A binder for this site on ribonuclease III from Methanomicrobiales has to cover a long, largely helical surface where leucines and isoleucines lie among arginines and carboxylates. The chemical problem is to bury the greasy side chains without stranding the charges beside them.

Target sequence: MEAILYENSRMPLHQATMRLSTIRERLHIGSLFGKKLPRHPELAGRDRGAELRALLAVPPFGITNVSDAALNLYDQALTHRSYANGGEYPVAAVEDNERLEFLGNYVLDFIIADHIYDAYDLPPGEMNRRLQVTRNTKLADIVLEQGLGIDGAIRRKGQALTDSIIADAFEALIGAIFLDRGLDVAREVVLAIFEDEIAECDTHRNYRGRLQEYVAQQDLGSLAYDYRQTGPGNCPVWAARVTVGGIPLGKGEARTKQGAAMLAAKEALVHLGEE

The starting binder, a 94-residue minibinder with two helices: GDEKRLRKMKEKIKFRKELKKFKKKAGSFYRQANKLEDKFNKLFDRAGDTGDFNPEEQKEFNALMKELDEIEAAVAKAVKSMEEKYKEYLRKMQ

Structure prediction before any mutation:
Amino acid sequence: MEAILYENSRMPLHQATMRLSTIRERLHIGSLFGKKLPRHPELAGRDRGAELRALLAVPPFGITNVSDAALNLYDQALTHRSYANGGEYPVAAVEDNERLEFLGNYVLDFIIADHIYDAYDLPPGEMNRRLQVTRNTKLADIVLEQGLGIDGAIRRKGQALTDSIIADAFEALIGAIFLDRGLDVAREVVLAIFEDEIAECDTHRNYRGRLQEYVAQQDLGSLAYDYRQTGPGNCPVWAARVTVGGIPLGKGEARTKQGAAMLAAKEALVHLGEE
Amino acid sequence: GDEKRLRKMKEKIKFRKELKKFKKKAGSFYRQANKLEDKFNKLFDRAGDTGDFNPEEQKEFNALMKELDEIEAAVAKAVKSMEEKYKEYLRKMQ
Repeated sequence: MEAILYENSRMPLHQATMRLSTIRERLHIGSLFGKKLPRHPELAGRDRGAELRALLAVPPFGITNVSDAALNLYDQALTHRSYANGGEYPVAAVEDNERLEFLGNYVLDFIIADHIYDAYDLPPGEMNRRLQVTRNTKLADIVLEQGLGIDGAIRRKGQALTDSIIADAFEALIGAIFLDRGLDVAREVVLAIFEDEIAECDTHRNYRGRLQEYVAQQDLGSLAYDYRQTGPGNCPVWAARVTVGGIPLGKGEARTKQGAAMLAAKEALVHLGEE
Repeated sequence: GDEKRLRKMKEKIKFRKELKKFKKKAGSFYRQANKLEDKFNKLFDRAGDTGDFNPEEQKEFNALMKELDEIEAAVAKAVKSMEEKYKEYLRKMQ
């Protein structure tokens, strides 16, 4: 009787865990496109180092050849204080992620701010508003929606997973990447994760800006404007034509180049179904 | 010419919108899966490794298994729908 009860009680938990793992694998976007899952089921039960290397090797991280010494940083980044307080892990005591989170917060904000400065010609108020993609609720959404796997890799004990815990672990992971691989690698990872979110933050108040954002968000290729002056020299009329991915999609005429371009962009947005 | 490329551009836009909708659903499903996993682990921590459940714990376990069935069904439906949209997109891009 005891042997039967022992086996039955463990089997239901194991089966539930496997079913949840399968759910997560089916949700991963790579599996929809026929690609192998980043966290393959037959790799379940690997040691912590192997788990971390597998997570880091998969896009958008793409970090390979992680040394045993660097694994300490990544393990720390994905360790909530509830786990560190218990000291039950058989590996030597591991610090929680709070100091790495502090560092990663600044690294993340710098990379995003620097990118916004370079990619968008905006006043500071608008740049600050776009920086809001780094808020904790937004970070947790991004981690989950992109299937980054961070949520499943956080060590915690007796602590329910919250958006704050996910966001903190993500920031700590960026801090660890920075310490292990430097700013250029951290920048590549962050931009691979955030570029679409930054581009989707709020609309420009003019049609040119809206078209530029839309073309970038939808990966439609190049955006170019061609101008010619018509009308007499003392009363010029400007004609503008905008091409998207080499396709002429809009034209406009106005007294200024800027006005003509705005009208051309408006027509292109109409052709694309956005106006 | 340009008409074919514009059609493909519009189909790409349409698919990217559907993919974004799926990503949001996936985020919600990941949250549900994480919460459910936490509930299973908490229950078994209380009951210990043997899993001898008192009647209240057995009722909780049965409720968690029902939640698991429901999320599995919802995920299967969402994934199938998105797979069909992806196959249709590929066909239209040929």

All structures and effects here came from computation, and none was measured experimentally. Each variant was built on and compared with the template, meaning the best design up to that point.

## Variant 1: K12G/E37S

K12G/E37S was predicted to impair binding. In the binder's first helix, Lys12 had formed a salt bridge with the target's Asp219, while Glu37 had paired with its Arg24 and leaned on its Leu20. Glycine lost contact and serine only grazed its neighbours. The missing charges were a plausible cost, though glycine can also loosen a helix. The starting design remained the template.

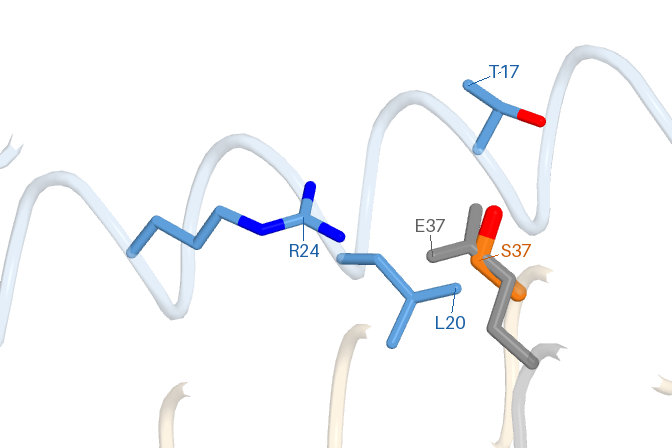
E37S near the target's Leu20 and Arg24, with the old side chain gray, the new one orange and target residues blue. Throughout, dashed lines are the polar contacts of just the one model drawn; the description keeps to bonds found in a majority of the models.

## Variant 2: N34Y/L43H

Predicted affinity increased with N34Y/L43H, which became the template. Asn34, in the first helix, had hydrogen-bonded to the target's Arg24 and Asp151 and touched its Leu161. Tyrosine kept a bond to Asp151 and laid its ring against all three, probably a good match for a partly polar, partly greasy patch. Position 43 stayed off the interface, though an indirect effect could not be excluded.

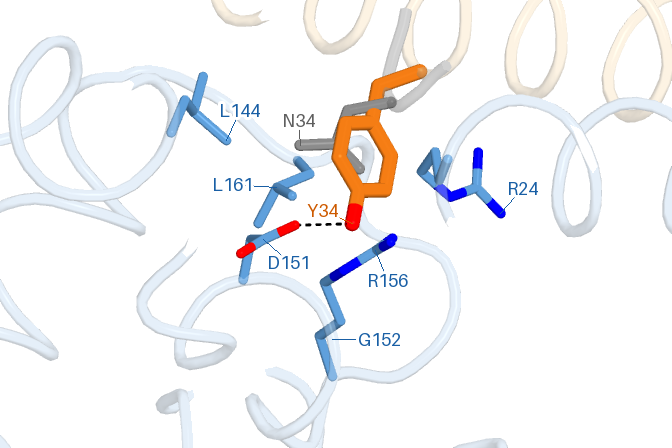
N34Y among the target's Arg24, Asp151 and Leu161.

## Variant 3: K20N/E37I

K20N/E37I was predicted to be very harmful and was dropped. The binder's Lys20 and Glu37 had formed salt bridges with the target's Glu200 and Arg24, respectively, which neither neutral replacement could supply. The complex could not be modelled reliably, so the new contacts were unknown.

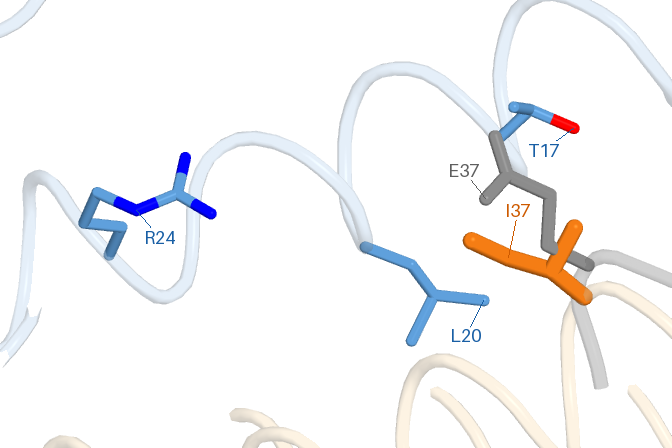
E37I beside the target's Leu20 and Arg24.

## Variant 4: K24R/E72R

K24R/E72R was expected to hurt, leaving the template unchanged. Glu72, in the binder's second helix, had paired with the target's Arg19 and rested against its Ile23. Arginine lost both contacts, plausibly through charge repulsion, and the binder shifted. At binder position 24, arginine kept the positive charge but did not reproduce lysine's salt bridge to the target's Glu145.

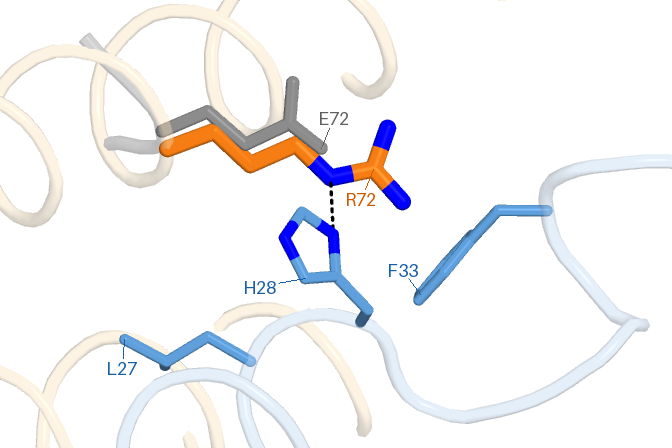
E72R with the target's Leu27, His28 and Phe33, the old binder superimposed on the new pose.

## Variant 5: K10A/V75L

With K10A/V75L, predicted affinity decreased, and neither mutation was kept. The binder's Lys10 had only brushed the target's Gly273, and alanine made no stable contact. Leu75 retained valine's contacts with the target's Ile23 and Leu27 and also reached its Arg26. These local changes did not explain the decline, although the salt bridge from binder Lys24 to target Glu145 was among the losses elsewhere.

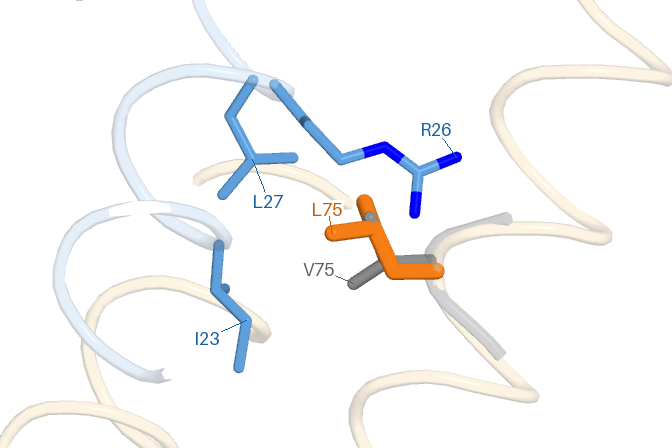
V75L against the target's Ile23, Arg26 and Leu27.

## Variant 6: M9L/A78E

M9L/A78E was predicted to be harmless but no improvement, so the template stood. The binder's Met9 had touched the target's Tyr214 and Leu272, whereas the shorter, branched leucine held neither. Position 78 made no lasting contact before or after. The methionine contacts therefore seemed dispensable.

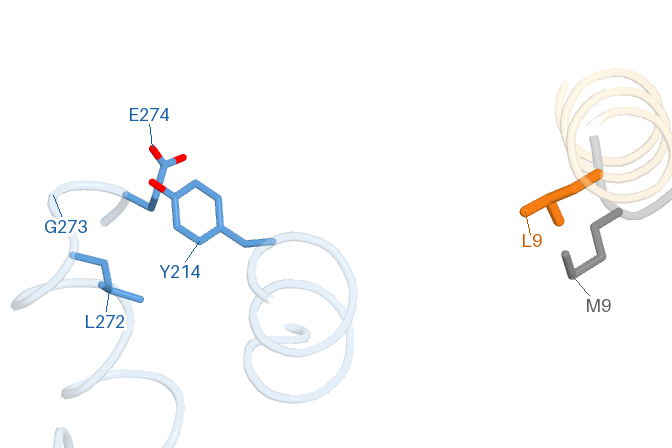
M9L near the target's Tyr214 and Leu272.

## Variant 7: A26S/E37D

A26S/E37D was predicted to impair binding and was set aside. The binder's Asp37 still touched the target's Leu20 but lost the salt bridge to its Arg24, as serine had. Aspartate is one methylene shorter than glutamate, suggesting that reach mattered as well as charge. The polar Ser26 also weakened alanine's contact with the target's Leu27, so the cost may have been shared.

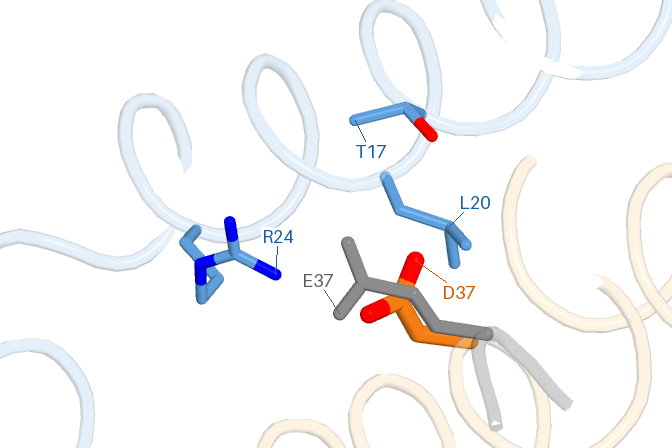
E37D next to the target's Leu20 and Arg24.

## Variant 8: A33L/L36M

A33L/L36M was expected to help and gave the next template. Ala33, in the first helix, had scarcely reached the target's Leu20 and Arg24, while leucine settled against both and against its Ile23. Met36 had less contact with target Leu20 than the leucine it replaced. Filling the hydrophobic space at position 33 was the likelier explanation, but it was not tested alone, and binder Lys12 also regained its salt bridge to target Asp219.

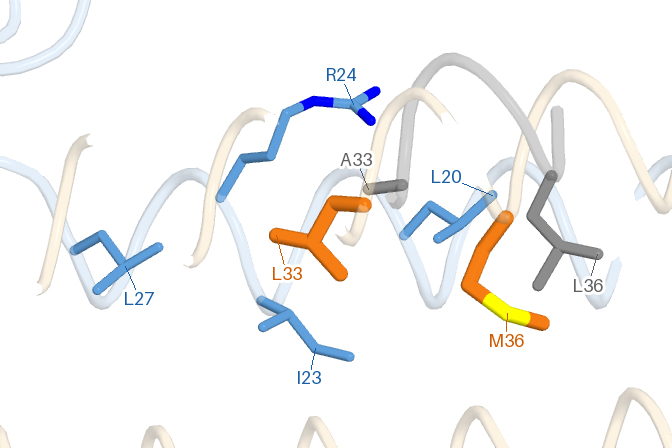
A33L and L36M facing the target's Leu20, Ile23 and Arg24.

## Variant 9: R16N/K23V

Predicted affinity fell sharply with R16N/K23V, and the template was retained. The binder's Arg16 had lain along the target's Gln218, and asparagine hydrogen-bonded to it instead. Binder Lys23 had spanned the target's Ile29 and Glu145, but valine touched only Glu145. The new hydrogen bonds apparently could not make up for two long, positive side chains.

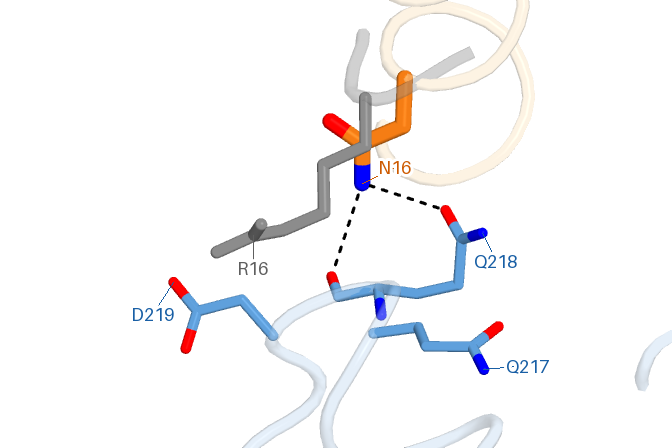
R16N by the target's Gln217, Gln218 and Asp219.

## Variant 10: L6F/F22Y

L6F/F22Y was predicted to improve binding, and both first-helix mutations were carried forward. Phe6 kept leucine's contact with the target's Leu249 and added its Ile247. Tyr22 preserved the ring's contacts with the target's Ile29 and Leu32 and gained a hydrogen bond to the backbone of its Leu27. Each added an interaction while keeping the old ones, so either could have contributed.

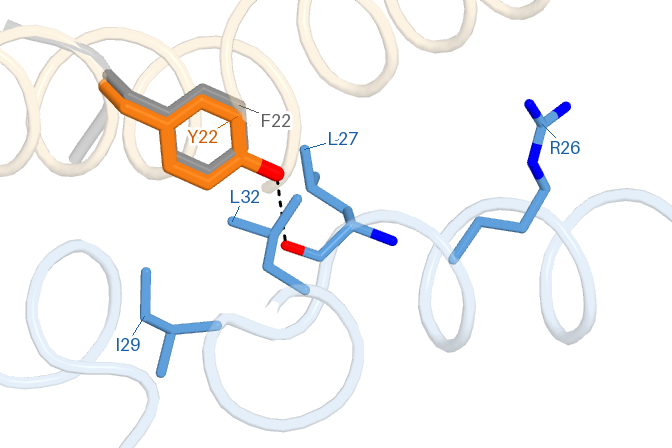
F22Y alongside the target's Leu27, Ile29 and Leu32.

## Variant 11: F6W/K17R

F6W/K17R left predicted affinity about the same and was not adopted. The binder's Trp6 lost the contacts with the target's Ile247 and Leu249, and its Arg17 lost lysine's salt bridge to the target's Glu274. That these losses cost so little suggested a tolerant edge of the interface, and pointed tentatively to Tyr22 as the source of the previous gain.

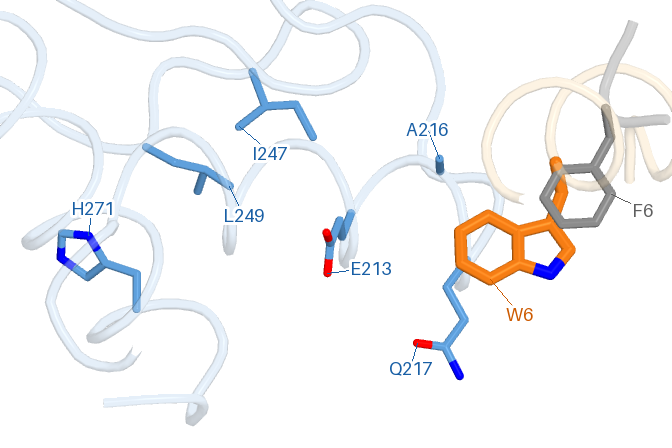
F6W near the target's Ile247 and Leu249.

## Variant 12: Y34R/F40L

Y34R/F40L was expected to hurt badly and was discarded. Arginine at binder position 34 gave up tyrosine's contacts with the target's Asp151 and Leu161 and hardly met its Arg24, a like charge. The binder also changed position. Since binder Leu40 still touched the target's Ala16, as phenylalanine had, losing the tyrosine seemed the larger problem.

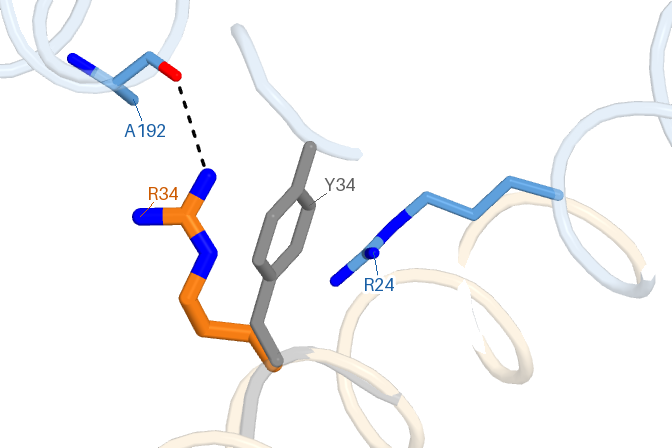
Y34R with the target's Arg24 and Ala192, the old binder overlaid on the new pose.

## Variant 13: Y22W/M82F

Y22W/M82F was predicted to be harmful, so the template stayed. The binder's Trp22 touched the target's Leu27 and Leu32 but lost its Ile29 and the backbone hydrogen bond. Phe82, in the second helix, added the target's Phe33 to methionine's contact with Leu32. The extra aromatic surface apparently did not replace tyrosine's hydroxyl and fit.

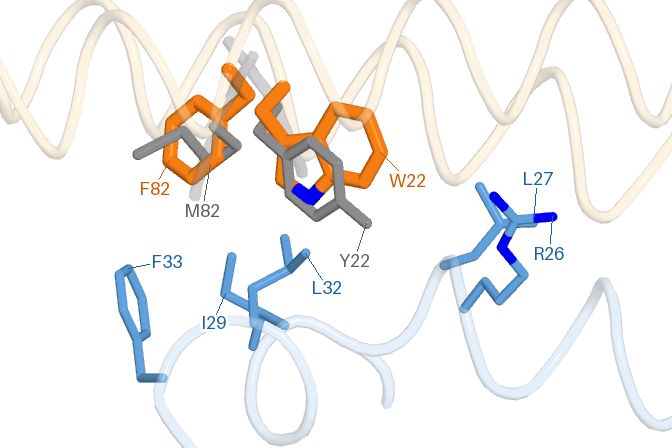
Y22W and M82F around the target's Leu27, Ile29, Leu32 and Phe33.

## Variant 14: E83L/Y86L

A large decrease in predicted affinity followed E83L/Y86L, which was not kept. Late in the binder's second helix, position 83 still touched the target's Leu32 and position 86 its Phe33. The contacts thus offered no explanation, though the lost aromatic pairing or an effect on the binder's own fold were possibilities.

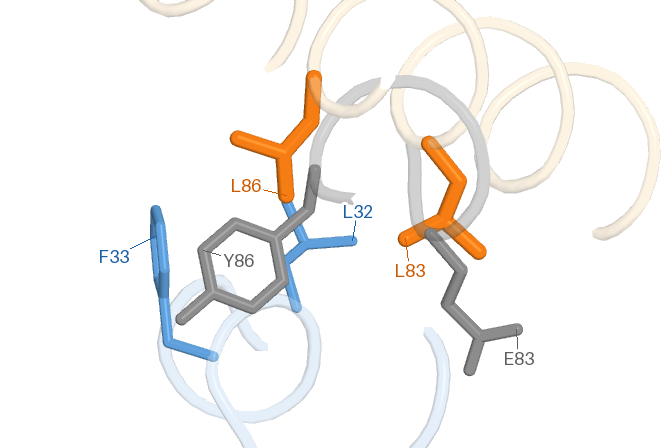
Y86L and E83L opposite the target's Leu32 and Phe33.

## Variant 15: K12P/R16F

K12P/R16F was predicted to impair binding severely, and the template was unchanged. The binder's Lys12 had no stable target contact in this template, and neither did proline, which tends to disrupt helices. Phe16 lost arginine's contact with the target's Gln218. Both replacements of Arg16 had now fared poorly, although each came with another suspect mutation.

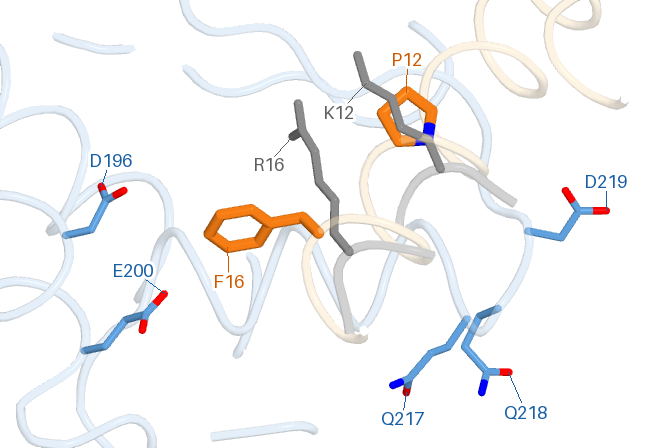
R16F and K12P near the target's Glu200, Gln218 and Asp219.

## Variant 16: K24E/F44L

K24E/F44L was predicted to be strongly harmful and was abandoned. Glutamate at binder position 24 put a negative charge near the target's Glu145, ending lysine's salt bridge. Binder Leu44 kept the target's Leu13 but lost its Pro12, which the phenylalanine ring had covered. Either the charge reversal or the smaller hydrophobic surface could have been responsible.

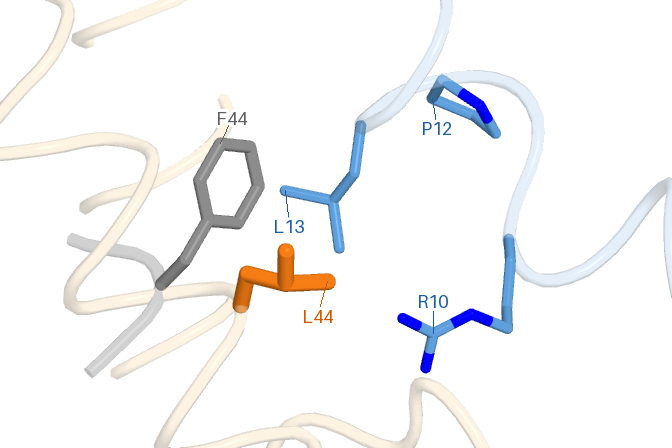
F44L beside the target's Pro12 and Leu13.

## Variant 17: Y34A/L68Y

Y34A/L68Y was expected to hurt substantially and was not carried forward. The binder's Ala34 lost the hydrogen bond to the target's Asp151 and only skimmed its Arg24 and Leu161. Tyr68, in the second helix, kept leucine's contacts with the target's Arg19 and Ile23, adding its Leu20 and a bond to the Arg19 backbone. Those gains seemingly could not offset removing Tyr34, though the bulkier Tyr68 may have had its own cost.

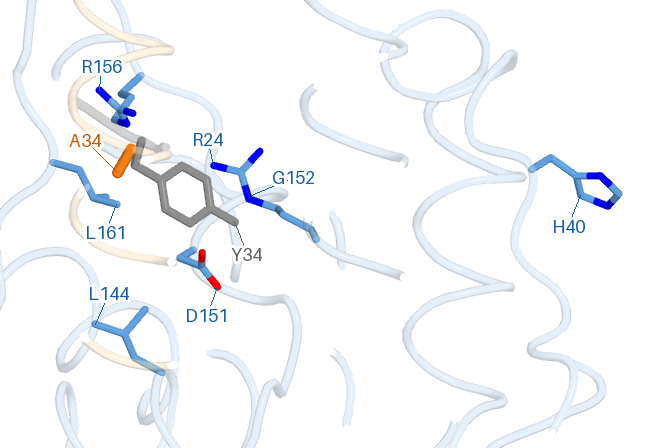
Y34A amid the target's Arg24, Asp151 and Leu161.

## What the predictions favored

The best design was variant 10, carrying L6F/F22Y/A33L/N34Y/L36M/L43H. It had a confidently modelled interface and was predicted to bind far better than the start.

Final sequence: GDEKRFRKMKEKIKFRKELKKYKKKAGSFYRQLYKMEDKFNKHFDRAGDTGDFNPEEQKEFNALMKELDEIEAAVAKAVKSMEEKYKEYLRKMQ

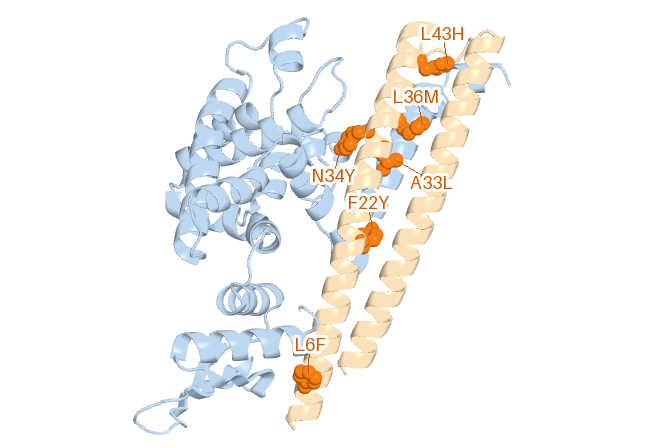
The final complex, with the target pale blue, the binder pale orange and side chains that differ from the start as orange spheres.

Because mutations came in pairs, the preferences at single positions remained inferences. The predictions favored tyrosines at binder positions 34 and 22, where a ring could cover hydrophobic surface while bonding to the target's Asp151 or its Leu27 backbone. They also favored leucine at 33 against the target's Leu20 and Ile23, and retaining the binder's Phe44 and Tyr86 over the target's Pro12 and Phe33.

Around these, the preferred designs kept long charged side chains: binder Glu37 and Glu72 for the target's Arg24 and Arg19, binder Lys20 and Lys24 for its Glu200 and Glu145, and binder Arg16 and Lys23 along its Gln218 and Ile29. Binder positions 6, 9 and 17 looked tolerant. The predictions argued against shortening, neutralizing or reversing the central charges, putting glycine or proline in the first helix, and giving up either bonded tyrosine, even for a larger ring at position 22.